Biochemist: A phenylalanine juts from a helix of our target, a DUF494 family protein from Deferribacterales, toward a 71-residue minibinder.

Target: MEKFVIALNLVIDYIDSSDKVSEKDLADYLQSTGFEDNEIRQVLAVLDMNSFAPFAGYRYFSRKERNIFTDESMNYLQKLHITGVMDMVSLETVIESLLDTDNYRIGVEQVKNHVLFCLMEKKSLFAESAGDYEEYDH

Starting binder: SMNKMIRRGIKFYVKMSGDKDLKKVEKIFELAQKLKEKDRQNYANKFMSIMFDALMKGKSVDELIEILKKQ

Here is the predicted structure of the unmutated complex.
């Protein structure tokens, strides 16, 4: 489990710094850092990169959002969606959680924390650990 | 809600660390709420950053508690 979180965070950083982000690129990256095929498959399953139409991937940022998010953070959020790492529902969840903070400017490192949490929620890791959150989620 | 999100993250941390003392979940949550007193709007991001960094470094629950006390 600890290795899974490390791998997921490495992927989150890789997406920020890399021009090429396909499922194969991520698998090759994780393999190069020492992860086993089973561990890589678990990470890729959480990402679910196989479902996006490229033409539906653009997320328009409002003027209010552009005043709060840095260009770097907006570019990263777009990249998550365009590359298929994050679907639109998950992306909107991350944006909503970021807008619920008090920061006058939201940078990419804050975005990465919220992305990590969202991806761990998507895998149900927190729900499996807690056991009772789903009963209270309306 | 942010409190539910934070609490779920703490439960995960305690489970990952193999710590059997579930009272530590509430202890860590109380420390996270103390961060809120210092910075109501930014405390959650500060807490998540500290927690995920500690998790990736393999810090014990007791080590996380000490880190949070020093904030």
């Amino acid at each position: 489990m600890e290795k899974f979180v490390i791998a997921l965070n490495l992927v989150i950083d890789y997406i920020d710094s890399s021009d090429k982000v396909s499922e194969k690129d991520l698998a090759d990256y994780l393999q190069s850092t020492g992860f086993e095929d089973n561990e890589i498959r678990q990470v890729l399953a959480v990402l679910d990169m196989n479902s996006f139409a490229p033409f539906a991937g653009y997320r328009y940022f409002s003027r209010k959002e552009r005043n709060i998010f840095t260009d770097e953070s907006m570019n990263y959020l777009q990249k998550l969606h365009i590359t298929g790492v994050m679907d639109m529902v998950s992306l909107e969840t991350v944006i909503e959680s970021l807008l619920d903070t008090d920061n006058y400017r939201i940078g990419v490192e804050q975005v990465k924390n919220h992305v990590l949490f969202c991806l761990m929620e998507k895998k149900s890791l927190f729900a499996e650990s807690a056991g009772d959150y789903e009963e209270y989620d309306h | 809600s942010m409190n539910k999100m934070i609490r779920r993250g703490i439960k995960f941390y305690v489970k990952m660390s193999g710590d059997k003392d579930l009272k530590k979940v509430e202890k860590i949550f109380e420390l996270a709420q103390k961060l809120k007193e210092k910075d109501r709007q930014n405390y959650a991001n500060k807490f998540m950053s500290i927690m995920f960094d500690a998790l990736m470094k393999g810090k014990s629950v007791d080590e996380l508690i000490e880190i949070l006390k020093k904030q």

How do they meet?

Structural biologist: Every structure and outcome here is computed, with no experimental confirmation. That ring, target Phe117, meets Met5 on the binder's first helix and Met48 and Phe52 on its third. Each candidate mutates the template, the best binder so far.

Biochemist: Would you expect Lys4Ile, Gly9Asn, Gln41Tyr and Met48Gln to help engagement?

Structural biologist: No, they should hinder it. Met48 lies against target His114 and Phe117, where a polar amide may fit poorly. The other positions make little contact, but the candidate has no reliable pose, so blame is uncertain.

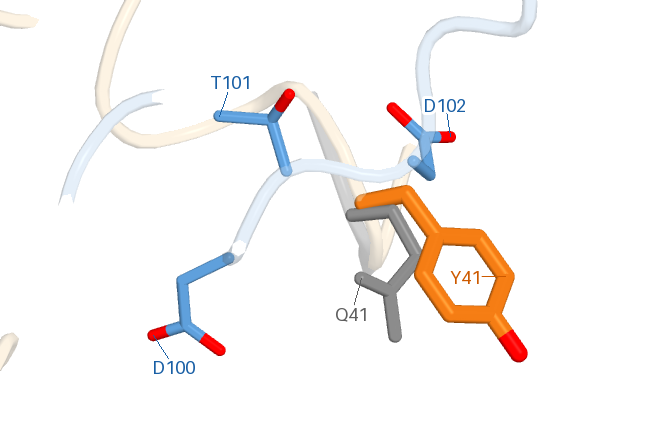
Gln41Tyr is overlaid on the template near target Asp100, Thr101 and Asp102, with the old side chain gray, the new orange and target residues blue. The close-ups each come from a single predicted structure, whose polar contacts are dashed; the discussion ignores those that don't recur across predictions.

Biochemist: Do you estimate that Met5Val and Asp39Thr improve, impair or maintain binding?

Structural biologist: They likely impair it, and the placement becomes uncertain. Loop residue Asp39 has no lasting contact, whereas Met5 rests on target Phe117, which a short, branched valine may not reach.

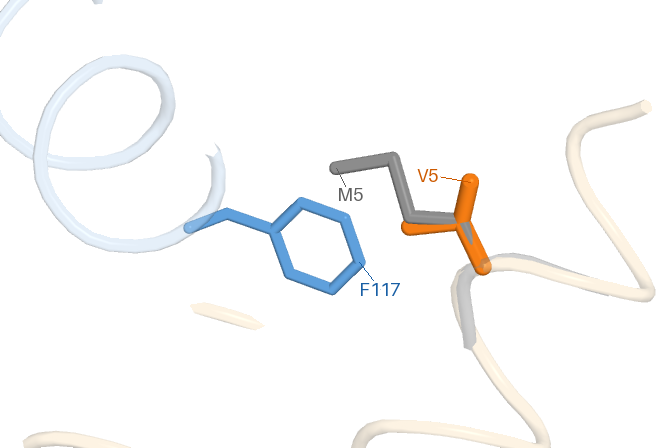
Met5Val is overlaid on the template beside target Phe117.

Biochemist: Do Arg8Ser and Met16Leu reduce predicted affinity?

Structural biologist: Yes, they reduce it, leaving no dependable pose. In the first helix, Arg8 forms a salt bridge with target Glu121 and Met16 touches target Met1. Serine cannot supply that charge, a plausible cost.

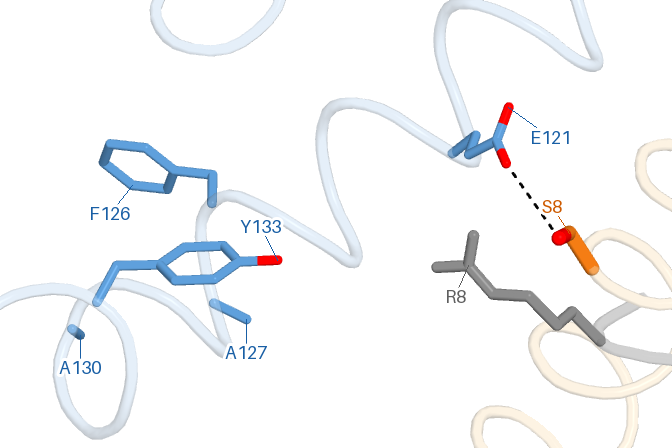
Arg8Ser is shown with target Glu121, Phe126 and Tyr133.

Biochemist: Where do Gly9Ala and Leu55Met fall: stronger binder, weaker binder or no change?

Structural biologist: Stronger, by prediction, and both enter the template. Gly9 only grazes target Phe126, but Ala9 packs against target Phe117, as Arg8 and Phe12 now do too. Alanine also generally steadies helices. Met55 keeps leucine's contact with target Val5, while Met48 loses target His114 and Phe52 loses target Met120.

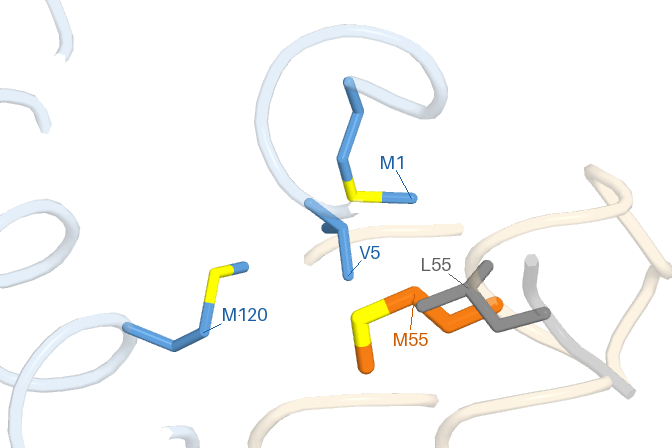
Leu55Met is shown with target Met1, Val5 and Met120.

Biochemist: What would you anticipate from Ala9Trp and Lys15Arg?

Structural biologist: A steep predicted decline, with no convincing pose. Arginine retains the charge that pairs Lys15 with target Glu128, so I suspect tryptophan, which may be too bulky where alanine meets target Phe117.

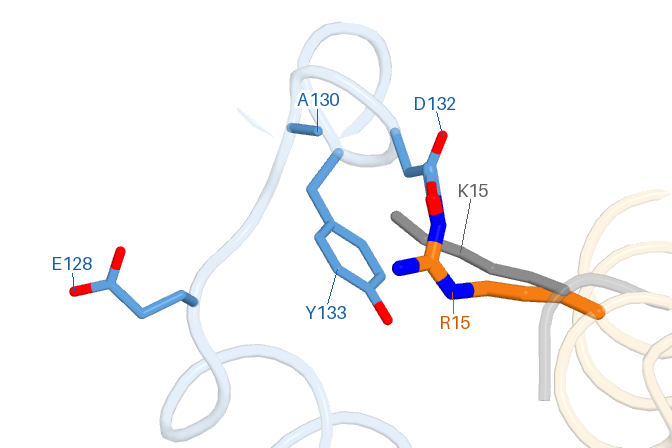
Lys15Arg is shown with target Glu128, Asp132 and Tyr133.

Biochemist: Are Ala9Gly, Phe12Met, Met16Val and Asn45Ser an upgrade over the template?

Structural biologist: No, a large predicted downgrade, without a settled pose. Ala9 and Phe12 cover target Phe117, Met16 touches target Met1, and Asn45 hydrogen-bonds to target Asn113. Every replacement is smaller, so several contacts may suffer together.

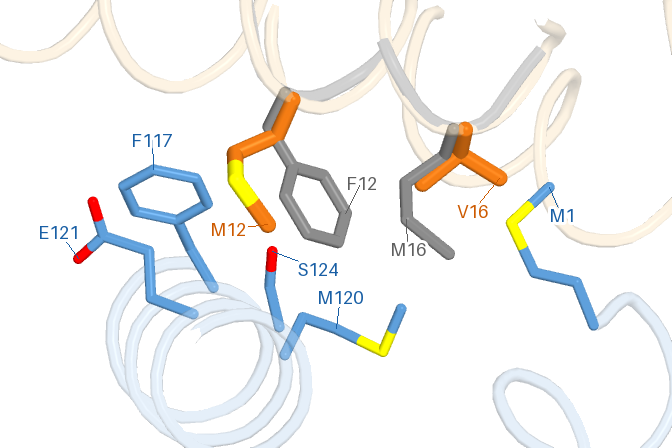
Phe12Met and Met16Val are overlaid on the template near target Met1, Phe117 and Met120.

Biochemist: Should Ala9Val, Leu22Ile, Arg40Glu and Gln41Phe help the binder engage?

Structural biologist: No, they should hinder it severely, and no clear pose emerges. Valine may crowd target Phe117, and Glu40 could repel target Asp102. Leu22's contact with target Tyr133 and Gln41's with target Asn103 and Tyr104 are also at stake.

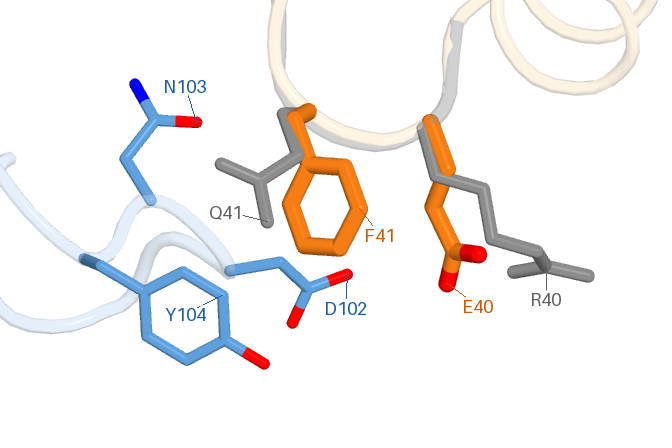
Gln41Phe and Arg40Glu are overlaid on the template near target Asp102, Asn103 and Tyr104.

Biochemist: What is your estimate for Lys36Tyr and Met56Ala?

Structural biologist: They likely improve binding, and both are kept. On the second helix, Lys36 scarcely reaches target Asp102, whereas Tyr36 hydrogen-bonds to it. Ala56 gives up most of methionine's packing against target Val5, Ile6 and Asn9, so bulk there seems dispensable. Binder Asn3 gains a bond to target Ser97's backbone, while Ser1 and Met2 release target Asp100 and Thr101.

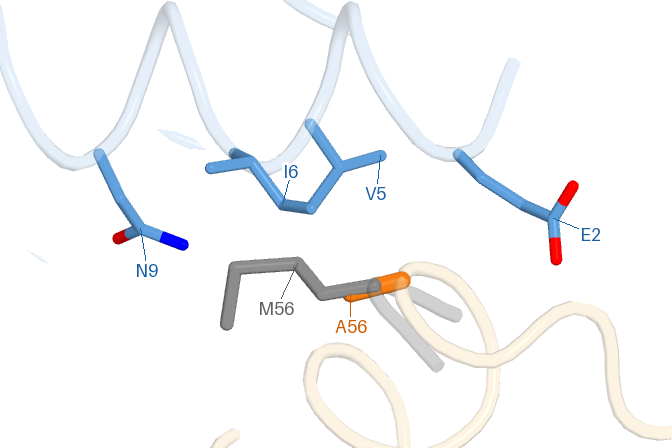
Met56Ala is shown with target Glu2, Val5, Ile6 and Asn9.

Biochemist: Do Lys4Glu and Met48Glu lower the computed affinity?

Structural biologist: Yes, sharply. Lys4's backbone-mediated hydrogen bond with target Asp100 fades, perhaps through repulsion by the new acid. Glu48 hydrogen-bonds to target His114 but abandons methionine's packing on target Asn113 and Phe117. The binder shifts, and Asn45 and Ser49 lose their bonds to target Asn113. A new hydrogen bond need not repay lost packing.

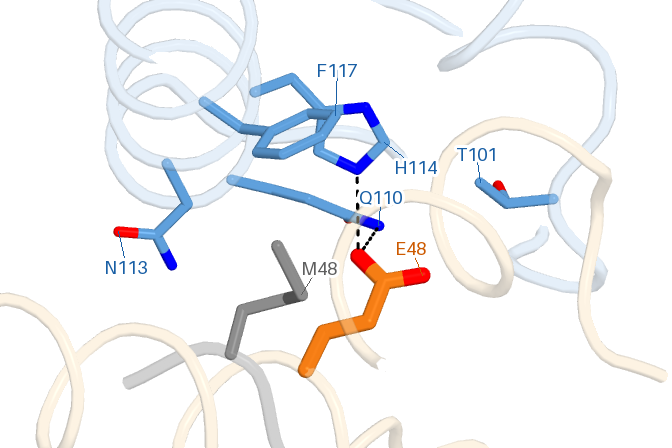
Met48Glu is shown with target Asn113, His114 and Phe117.

Biochemist: Which bin suits Met2Ala and Met48Leu: stronger, weaker or unchanged?

Structural biologist: Stronger in the model, so both join the template. Ala2 nestles against target Thr101, where methionine has no stable contact, and Ser1 regains target Asp100, though Asn3 loses target Ser97. Leu48 keeps target Asn113 and trades Phe117 for His114, plausibly offering a similar nonpolar surface with less flexibility.

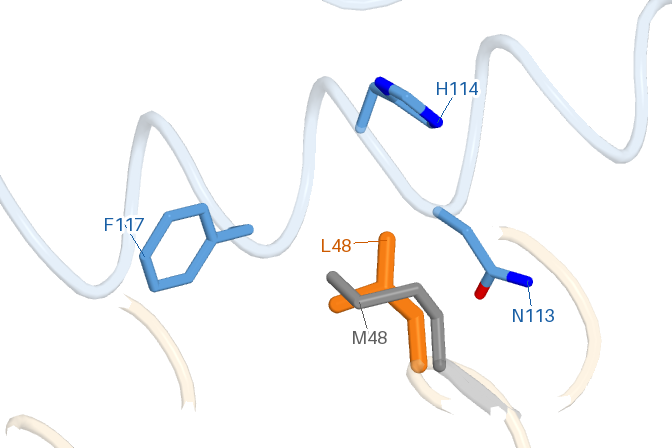
Met48Leu is shown with target Asn113, His114 and Phe117.

Biochemist: If you tried Phe12Tyr, Leu48Phe, Ser49Gly and Phe52Ile, what would you anticipate?

Structural biologist: A large decline in modelled binding, with no trustworthy pose. Glycine removes the hydroxyl that Ser49 offers target Asn113. The others reshape the packing along the same target helix, where Phe12 and Phe52 both contact Phe117 and Met120. Being hydrophobic may not suffice if the shape differs.

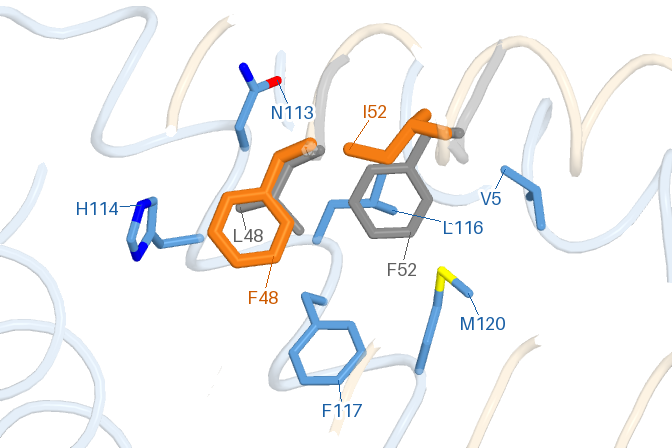
Phe52Ile and Leu48Phe are shown with target His114, Leu116, Phe117 and Met120.

Biochemist: Is Leu48Gln with Gly58Tyr an upgrade?

Structural biologist: No, a major predicted downgrade, and the docking is unresolved. Glutamine makes the surface against target Asn113 and His114 polar. Tyrosine adds bulk to a loop that just brushes target Glu2. Either could be responsible.

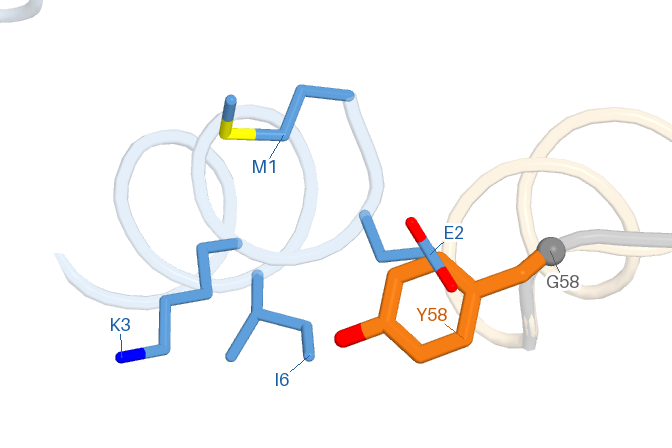
Gly58Tyr is overlaid on the template near target Met1, Glu2, Lys3 and Ile6.

Biochemist: Would you expect Phe12His and Arg40Tyr to aid engagement?

Structural biologist: No, they should greatly hinder it, with no pose to rely on. Histidine is smaller and more polar than the ring lying on target Phe117, Met120 and Ser124. Tyrosine also cannot reproduce Arg40's salt bridge to target Asp102.

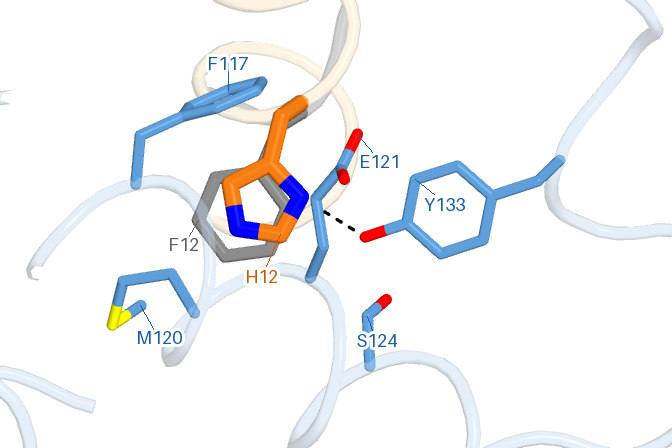
Phe12His is shown with target Phe117, Met120, Glu121 and Ser124.

Biochemist: Do Met5Leu, Arg8His, Arg40Lys and Leu48Tyr improve, impair or maintain binding?

Structural biologist: They likely impair it badly, and the pose is indeterminate. Lysine keeps the charge facing target Asp102, but histidine probably cannot replace Arg8's bridge to target Glu121. Met5 and Leu48 both touch target His114, where branching or a large ring might disturb the fit.

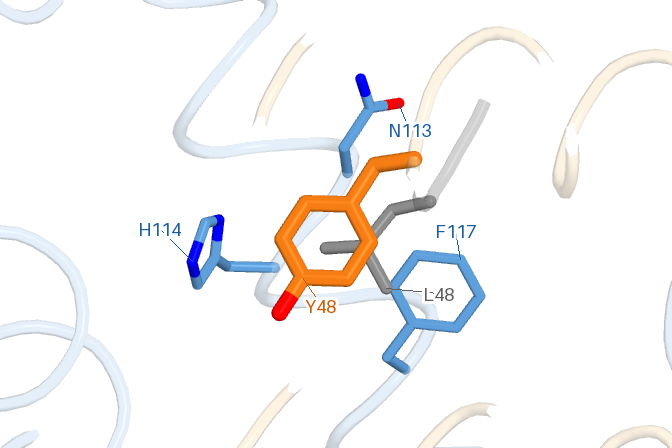
Leu48Tyr is shown with target Asn113, His114 and Phe117.

Biochemist: Do Arg7Leu, Met16Glu, Gln41Ala and Tyr43Ala reduce expected affinity?

Structural biologist: No, they raise it, and all are carried forward. Met16 has no steady partner by now, whereas Glu16 hydrogen-bonds to target Ser124. Ala41 sheds glutamine's links to target Asp102 and Tyr104 but holds Asn103. Leu48 picks up target Phe117, and Arg40's salt bridge disappears, so it seems inessential. Positions 7 and 43 stay out of steady contact, leaving their role unexplained.

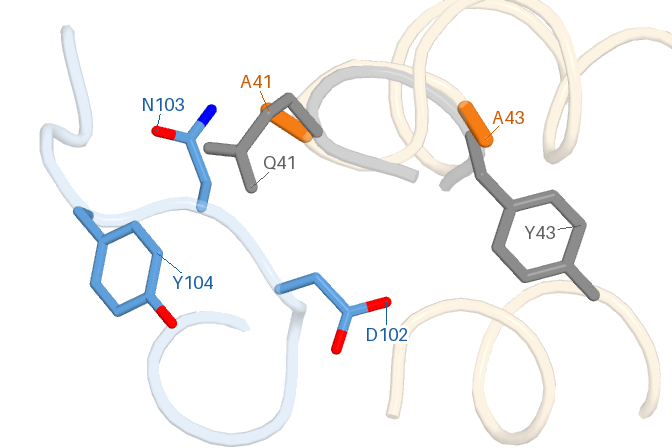
Gln41Ala and Tyr43Ala are shown with target Asp102, Asn103 and Tyr104.

Biochemist: How would you sort Phe12Tyr, Glu16Trp, Asn45Lys and Phe52Lys: stronger, weaker or unchanged?

Structural biologist: Far weaker by prediction, with no credible pose. Lys52 puts a charge where phenylalanine packs against target Leu116 and Phe117, and Tyr12 adds a hydroxyl near target Met120. The hydrogen bonds from Glu16 to target Ser124 and Asn45 to target Asn113 are also jeopardized.

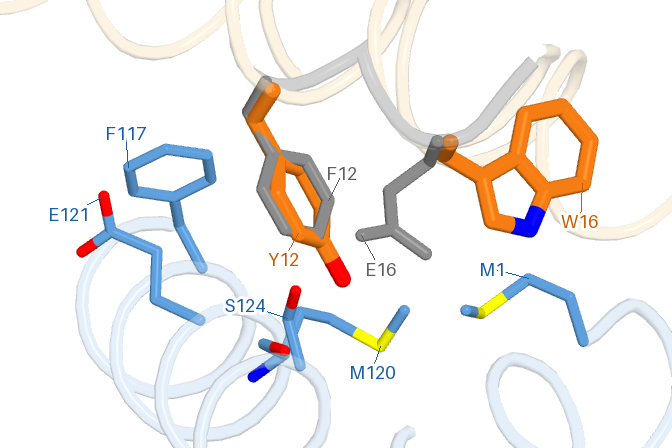
Phe12Tyr and Glu16Trp are overlaid on the template near target Phe117, Met120, Glu121 and Ser124.

Biochemist: Which design is best overall?

Structural biologist: The template that acquired Arg7Leu, Met16Glu, Gln41Ala and Tyr43Ala. It is predicted to bind far better than the start, with a confidently modelled interface.

Final binder: SANKMILRAIKFYVKESGDKDLKKVEKIFELAQKLYEKDRANAANKFLSIMFDAMAKGKSVDELIEILKKQ

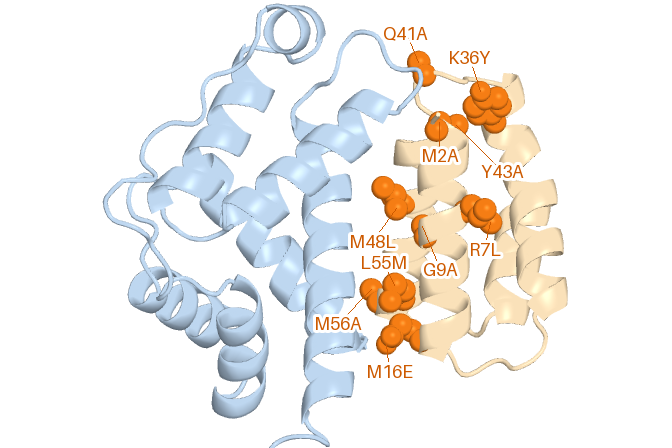
The final complex shows the target in pale blue, the binder in pale orange and side chains that differ from the start as orange spheres.

Biochemist: What does this target want from a binder?

Structural biologist: The predictions favor close, nonpolar packing around target Phe117: binder Met5, a small Ala9, a medium-sized Leu48, Met51, and phenylalanines at 12 and 52. Met55 and Ala56 extend that surface to target Val5 and Ile6.

Around it, they favor positive Lys4, Arg8 and Lys15 opposite target Asp100, Glu121 and Glu128. Hydrogen bonds link Asn45 and Ser49 to target Asn113, Tyr36 to target Asp102, and Glu16 to target Ser124.

They disfavor anything larger than alanine at 9, polar or aromatic residues at 48, replacing Met5, Arg8, Phe12 or Phe52, and acids facing the target's acidic loop. Every candidate carries several mutations, so these single-position preferences remain inferences.